# Designing a minibinder for a DUF2007 domain

The target is a DUF2007 domain-containing protein from Weeksellaceae.

Target sequence: MVKIFESGFLYEVEIMKSKLSSEGIESYIKNEYVNNVAVMPVNQNYILVVDESMADRAREILDRVEE

Starting minibinder: SASEYFRGMSAESLRRLWLFVRAEYREFRKDLSPSERRIVDIFLRAVDEGLDEKELRRLFRLFAFADDRLFRRILREFQ

Structure prediction before any mutation:
């Protein structure tokens, strides 16, 4: 599994997951804890992951958002 | 196209459009596929979180990117 997209907003990751699904690519949303120091606040970060075999195609699709 | 309409709409117009969609959602939902409903539900939840203008424009850009045909349907239904 490789990370292809990340955001602090869950809705952005959910939308990108829906886009990949429409293109026939399965993807998964994971929480990522970016701070592991015991007394520090944990920041929410959401990541979208795909199988390694789909990573290049998934990145090509999502790069179109900048067009 | 949806890209053409989106380019010509102000953030105020986009917010007003989506407020109409939210108000009419119960009837509008009947004509949507399960995947289309999922996208609209995500979008409505996000707008309810109180987005600023920059966040709202990005959200609309993501919606049009994810499902251009659905975005065009919404523009036709509520314009």
């Amino acid at each position: 599994m490789v990370k292809i997209f990340e955001s602090g907003f869950l809705y952005e990751v959910e939308i990108m997951k829906s886009k990949l699904s429409s293109e026939g690519i399965e993807s998964y949303i994971k929480n990522e804890y970016v701070n592991n120091v015991a007394v520090m606040p944990v920041n929410q970060n959401y990541i979208l992951v795909v199988d390694e075999s789909m990573a290049d195609r998934a990145r090509e699709i999502l790069d179109r958002v900048e067009e | 196209s949806a890209s053409e309409y989106f380019r010509g709409m102000s953030a105020e117009s986009l917010r007003r459009l989506w407020l109409f969609v939210r108000a009419e959602y119960r009837e509008f939902r009947k004509d949507l596929s399960p995947s289309e409903r999922r996208i609209v539900d995500i979008f409505l939840r996000a707008v309810d979180e109180g987005l600023d203008e920059k966040e709202l424009r990005r959200l609309f850009r993501l919606f049009a990117f994810a499902d251009d045909r659905l975005f065009r349907r919404i523009l036709r239904e509520f314009q």

Every structure here is computed, and every verdict on binding is a prediction rather than a measurement.

## Helices 3 and 4 and the loop between them

Do four mutations in the binder, isoleucine 42 to tryptophan, arginine 61 to leucine, leucine 62 to tyrosine and phenylalanine 65 to alanine, strengthen, weaken or preserve predicted binding?

Result: They weaken it greatly, by this estimate, and the model cannot place the binder reliably. Originally, Ile42 lies against target Tyr11, Glu14 and Ile15, while Arg61 hydrogen-bonds to the backbone at the target's C-terminus. Binder Leu62 touches target Glu12 and Ile15, and Phe65 nestles among target Met16, Lys19, Leu62, Arg64 and Val65. No single mutation can be blamed, and the starting design remains the running best.

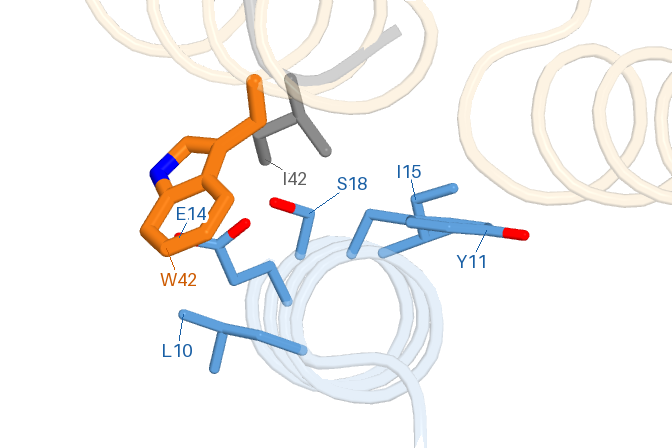
Isoleucine 42 to tryptophan, laid onto the earlier pose near target Tyr11, Glu14 and Ile15, with the old side chain gray, the new one orange and target residues blue. The close-ups each come from a single predicted structure, whose polar contacts are dashed; only those that persist from model to model count as bonds in the text.

Compared with the running best, does arginine 58 to asparagine improve predicted binding?

Result: No, it declines. On helix 4, Arg58 forms a salt bridge with target Glu12. The shorter, neutral asparagine offers a hydrogen bond instead, probably a poorer substitute. Binder Phe43 gains contact with target Ile15, but binder Leu51 leaves target Tyr11.

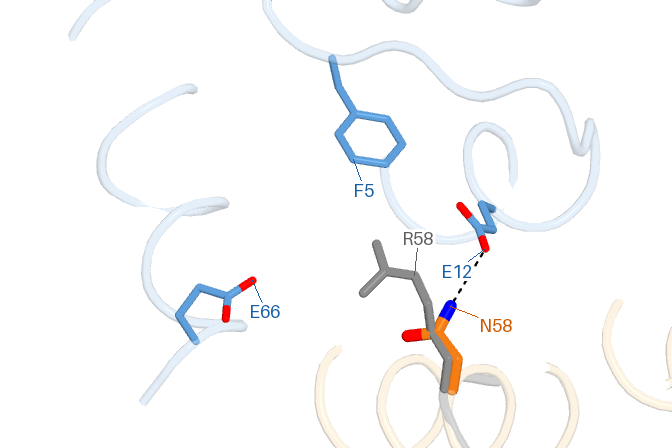
Arginine 58 to asparagine, with target Phe5, Glu12 and Glu66.

Would leucine 51 to lysine tighten or loosen the modelled grip?

Result: Loosen it greatly, leaving no dependable pose. Leu51 sits in the loop between helices 3 and 4, against target Tyr11. A charged side chain may suit this hydrophobic spot poorly, or may unsettle the loop.

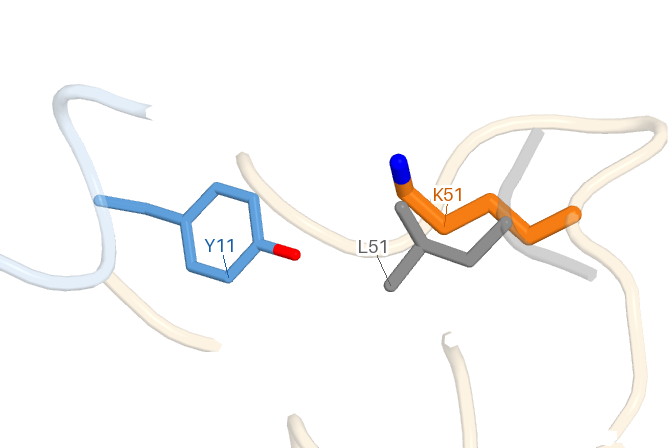
Leucine 51 to lysine, beside target Tyr11.

Should the arginine 45 to tyrosine variant bind worse than the running best?

Result: Yes, it is predicted to bind worse. Arg45 reaches from helix 3 to make a salt bridge with target Glu14. Tyrosine has no positive charge to offer and finds no lasting contact.

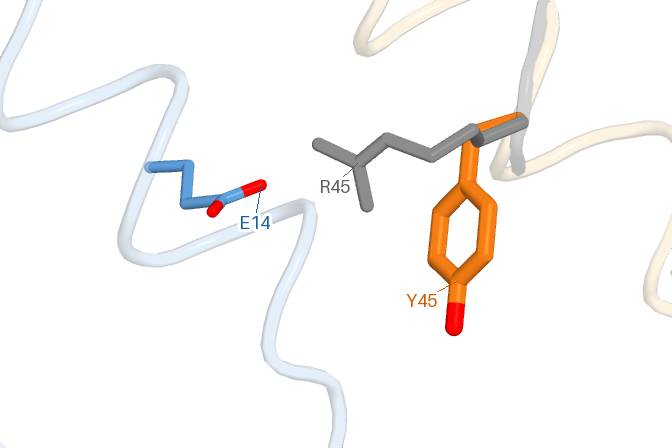
Arginine 45 to tyrosine, with target Glu14.

What is your estimate for isoleucine 42 to tryptophan alone: stronger, weaker or unchanged?

Result: About unchanged, by this estimate. The large ring keeps target Tyr11 and Glu14 and trades Ile15 for Leu10. Binder Arg61 gains a salt bridge to target Glu66, and binder Leu62 shifts from target Ile15 to Met16. Meanwhile, Arg45 loses its salt bridge and Phe65 its backbone hydrogen bond to target Lys19. Gains and losses seem to cancel, so tryptophan alone does not explain the first variant's collapse. Ile42 stays.

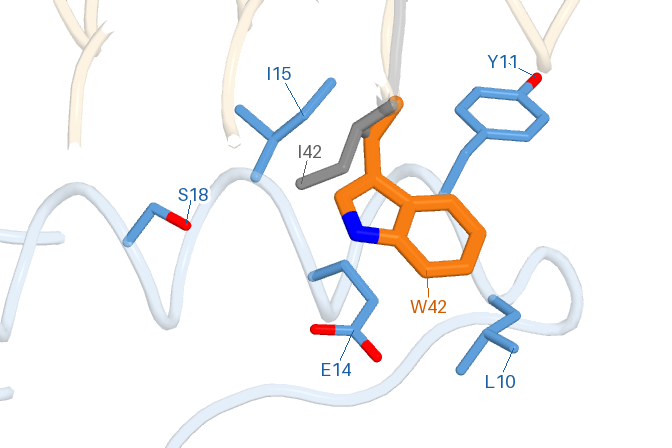
Isoleucine 42 to tryptophan, with target Leu10, Tyr11, Glu14 and Ile15.

Does predicted binding improve with glutamate 49 to histidine, leucine 59 to methionine, phenylalanine 65 to glutamate and alanine 66 to valine?

Result: No, it falls sharply, and the binder's placement becomes uncertain. In the running best, Glu49 grazes target Tyr11, Leu59 rests against it, and Ala66 skims target Ile15, Lys19 and Ser22. Putting a charge in the largely hydrophobic site of Phe65 is a plausible cause, though this variant cannot isolate it.

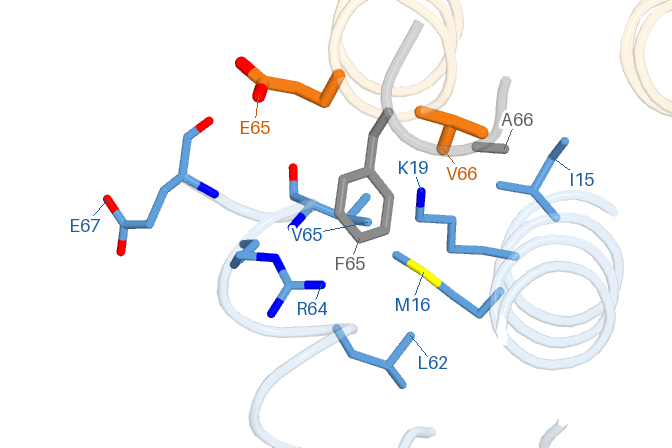
Phenylalanine 65 to glutamate and alanine 66 to valine, with target Ile15, Met16, Lys19, Leu62 and Val65.

Would alanine 66 to glutamine tighten or loosen the modelled hold?

Result: Loosen it greatly, with no convincing complex. Ala66, on helix 4, only brushes the target, but light contact need not mean spare room. A larger side chain may keep the helices apart, which would also fit the preceding variant's valine.

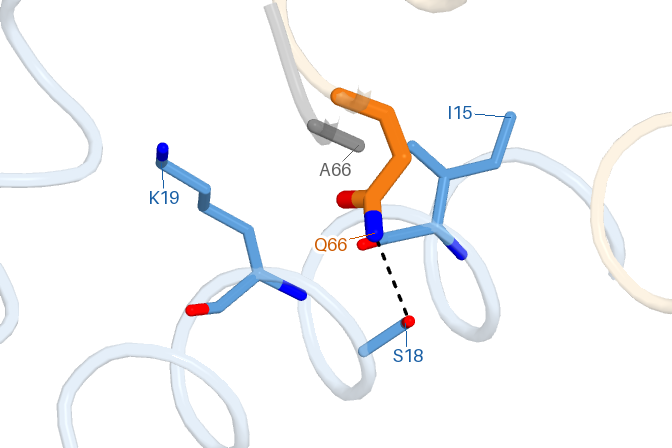
Alanine 66 to glutamine, with target Ile15, Ser18 and Lys19.

Should a variant with glutamate 49 to arginine, arginine 58 to tyrosine, leucine 59 to serine and arginine 61 to lysine bind worse than the running best?

Result: No, it is expected to bind about the same. Arg49 makes no lasting contact, Tyr58 leans on target Glu12 without a salt bridge, and Ser59 still touches target Tyr11. Lys61 rests on target Val65 and pairs with Glu66. Binder Phe43 gains target Tyr11 and Ile15, binder Leu62 moves from Ile15 to Tyr11, and Leu51 loses Tyr11. Repacking may offset the losses, so neither the Arg58 bridge nor the Leu51 contact looks indispensable. None of these mutations is kept.

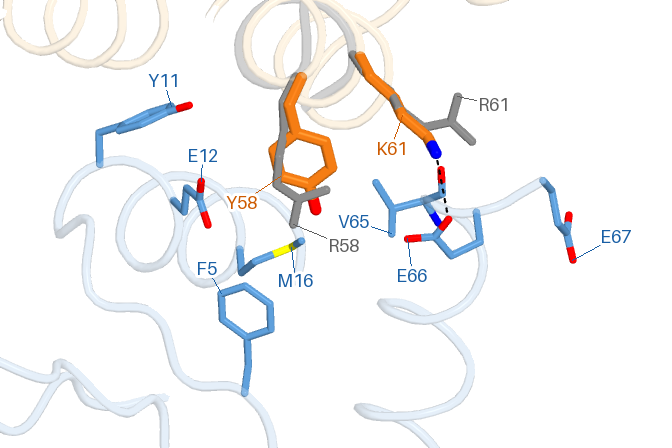
Arginine 58 to tyrosine and arginine 61 to lysine, with target Glu12, Val65 and Glu66.

Does arginine 58 to lysine strengthen, weaken or preserve binding?

Result: It weakens it, by this estimate. Lysine lies against target Glu12 and keeps the salt bridge, so the contacts do not explain the decline. Arginine's broad, flat tip may fit better, but charge alone seems insufficient.

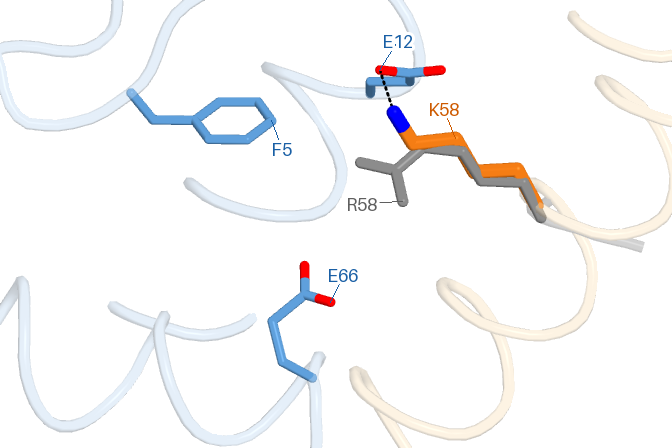
Arginine 58 to lysine, with target Phe5, Glu12 and Glu66.

Is predicted binding improved by isoleucine 42 to threonine, alanine 46 to methionine, glutamate 55 to valine and arginine 58 to valine?

Result: No, it drops steeply, and no trustworthy pose emerges. In the running best, Ile42 and Ala46 both meet target Tyr11, Glu55 touches target Phe9, and Arg58 pairs with target Glu12. Lost hydrophobic surface at 42, crowding at 46 and lost charge at 58 could all contribute.

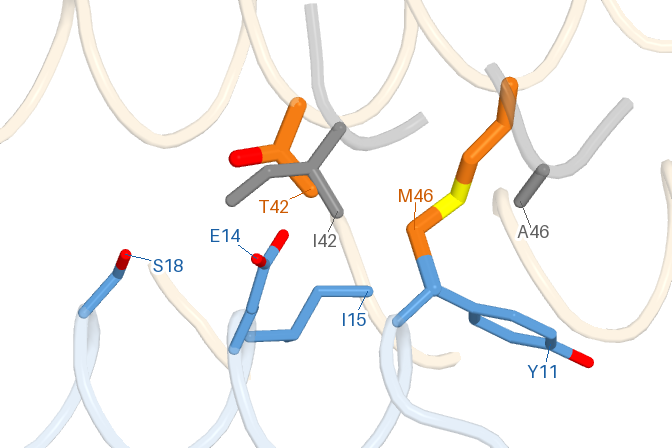
Isoleucine 42 to threonine and alanine 46 to methionine, with target Tyr11, Glu14 and Ile15.

Would arginine 45 to lysine tighten or loosen the predicted grip?

Result: Loosen it. Despite its charge, lysine does not hold target Glu14, and a new salt bridge from binder Arg61 to target Glu66 does not make up the difference. Together with the tyrosine result, this suggests that position 45 benefits from arginine's reach and paired hydrogen bonds.

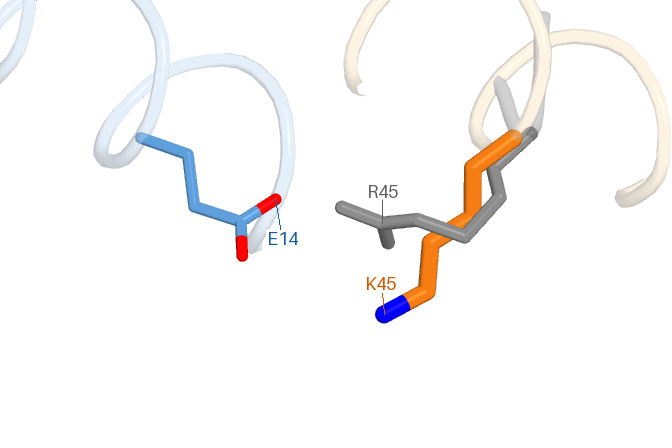
Arginine 45 to lysine, with target Glu14.

Should the phenylalanine 65 to leucine variant bind worse than the running best?

Result: Yes, far worse in the prediction, with no settled pose. Leucine is hydrophobic too, but smaller and not flat. The site between target Met16, Lys19, Leu62, Arg64 and Val65 seems to need the full ring, which fits the earlier variants carrying alanine or glutamate here.

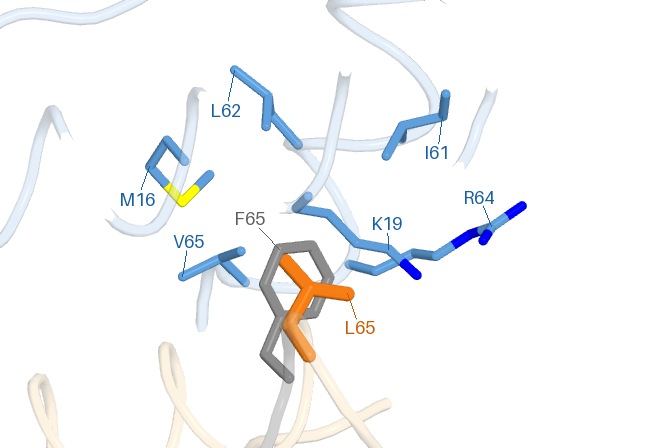
Phenylalanine 65 to leucine, among target Met16, Lys19, Leu62, Arg64 and Val65.

Do you estimate that alanine 46 to tyrosine strengthens, weakens or preserves binding?

Result: It weakens it greatly, by this estimate. Tyr46 keeps alanine's contact with target Tyr11 and adds a hydrogen bond to target Glu14, while binder Arg61 pairs with target Glu66. However, binder Ile42 and Leu51 both lose Tyr11. The bulky ring probably displaces its neighbours, costing more than its new bond returns.

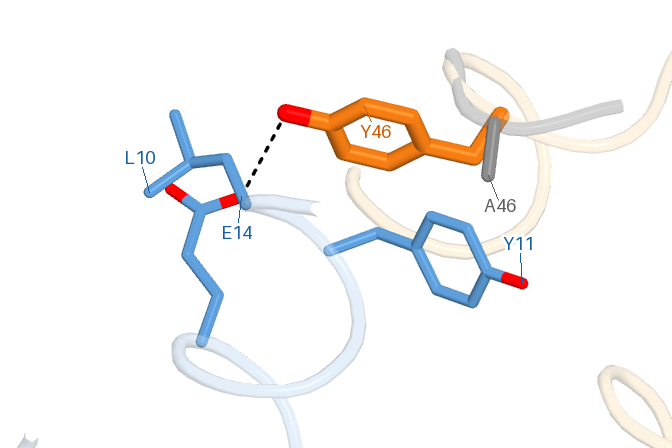
Alanine 46 to tyrosine, with target Leu10, Tyr11 and Glu14.

## The start of helix 3 and the binder's other helices

Compared with the running best, does isoleucine 39 to leucine improve predicted binding?

Result: Yes, it improves. Ile39 touches the polar target Ser18, whereas leucine, branching farther from the backbone, reaches the hydrophobic Ile15. That better match, or leucine's greater liking for helices, may explain the gain. Binder Arg61 also pairs with target Glu66, though weaker variants share that bridge. This variant becomes the running best.

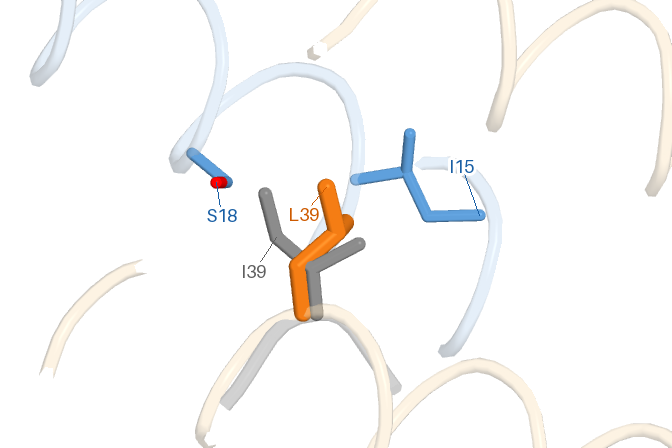
Isoleucine 39 to leucine, with target Ile15 and Ser18.

Would leucine 39 to phenylalanine, isoleucine 42 to phenylalanine, arginine 58 to glycine and phenylalanine 65 to alanine tighten or loosen the modelled grip?

Result: Loosen it greatly, and the binder has no reliable position. Rings replace the aliphatic side chains on target Ile15, and glycine removes the salt bridge to target Glu12. Losing Phe65 may be enough by itself, judging from the leucine variant at 65, so the new rings cannot be assessed separately.

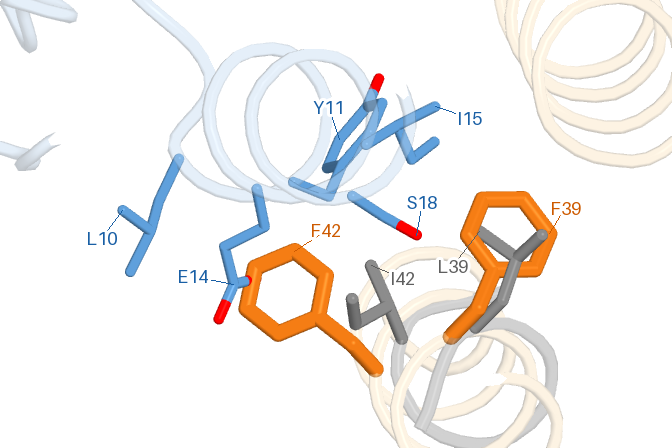
Isoleucine 42 and leucine 39 to phenylalanine, laid onto the earlier pose near target Tyr11, Glu14, Ile15 and Ser18.

Should a variant with serine 3 to glutamine, arginine 15 to glutamine, leucine 17 to phenylalanine and serine 35 to leucine bind worse than the running best?

Result: No, it is predicted to bind better. Positions 3, 15 and 17, on helices 1 and 2, stay clear of the target before and after. Ser35 had no lasting contact either, but Leu35 reaches target Ser21 and Ser22, extending the interface along helix 3. Binder Phe63 takes over target Ile15 from Leu39 and Ile42, and Glu55 leaves target Phe9. Leu35 is the most visible candidate, but the other mutations could act through the fold. All four pass into the running best.

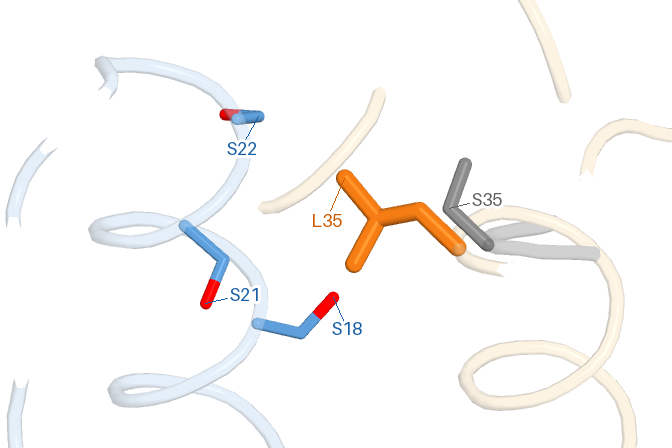
Serine 35 to leucine, with target Ser18, Ser21 and Ser22.

Does leucine 19 to glutamate strengthen, weaken or preserve binding?

Result: It weakens it, by this estimate. Neither side chain at this helix 2 position holds the target, so interface contacts offer no explanation. The new charge might disturb the binder's own packing.

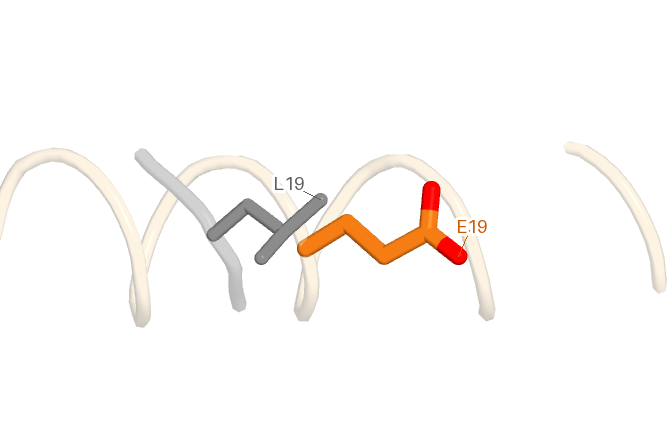
Leucine 19 to glutamate, with no target residue near enough to draw.

## Helix 4 and the target's C-terminus

Does arginine 61 to lysine improve predicted binding over the running best?

Result: No, it is on a par. Lysine keeps the salt bridge to target Glu66 and adds contact with Val65, while binder Glu55 regains target Phe9. Either positive side chain seems to serve here, unlike at 45 and 58. Arg61 stays.

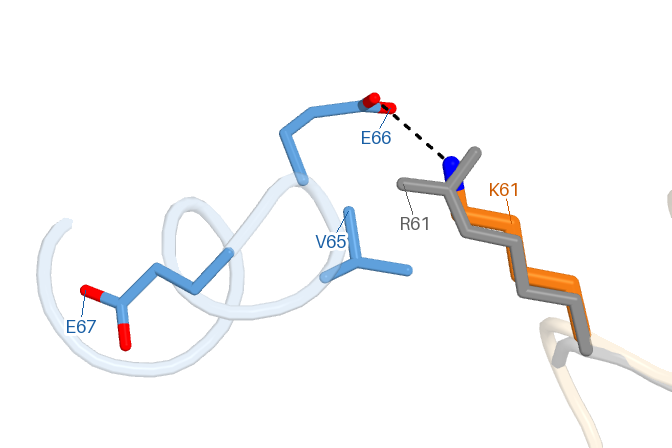
Arginine 61 to lysine, with target Val65, Glu66 and Glu67.

## What this target wants

The best design overall carries isoleucine 39 to leucine, serine 3 to glutamine, arginine 15 to glutamine, leucine 17 to phenylalanine and serine 35 to leucine. It is predicted to bind far better than the start, with a confidently modelled interface.

Final sequence: SAQEYFRGMSAESLQRFWLFVRAEYREFRKDLSPLERRLVDIFLRAVDEGLDEKELRRLFRLFAFADDRLFRRILREFQ

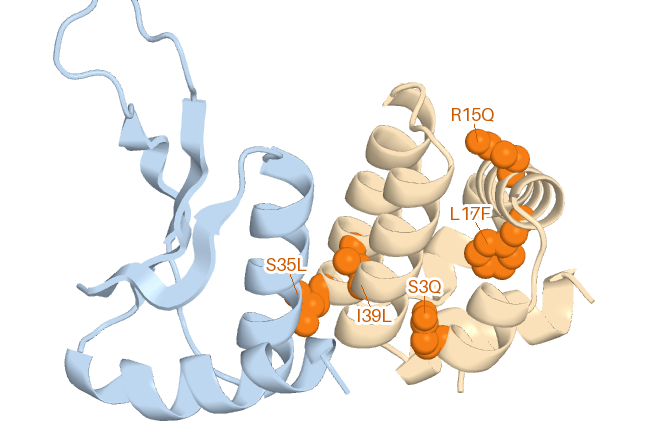
The final complex, with the target pale blue, the binder pale orange and the side chains that differ from the start as orange spheres.

The predictions favor a binder whose helices 3 and 4 present a hydrophobic face to target Tyr11 and Ile15, here through Ala46, Leu59, Leu62 and Phe63, with Ile42 alongside on target Glu14. They favor phenylalanine at 65, set among target Met16, Lys19, Leu62, Arg64 and Val65. Leucine is preferred to isoleucine at 39, although its direct contact does not persist, and leucine at 35 is part of the best combination.

Around that face, they favor positive partners for the target's glutamates: arginine at 45 for Glu14, arginine at 58 for Glu12, and arginine or lysine at 61 for Glu66.

They argue against enlarging the binder's alanines at 46 and 66, shrinking Phe65, swapping Arg45 or Arg58 for lysine, and introducing lysine at 51 or glutamate at 19.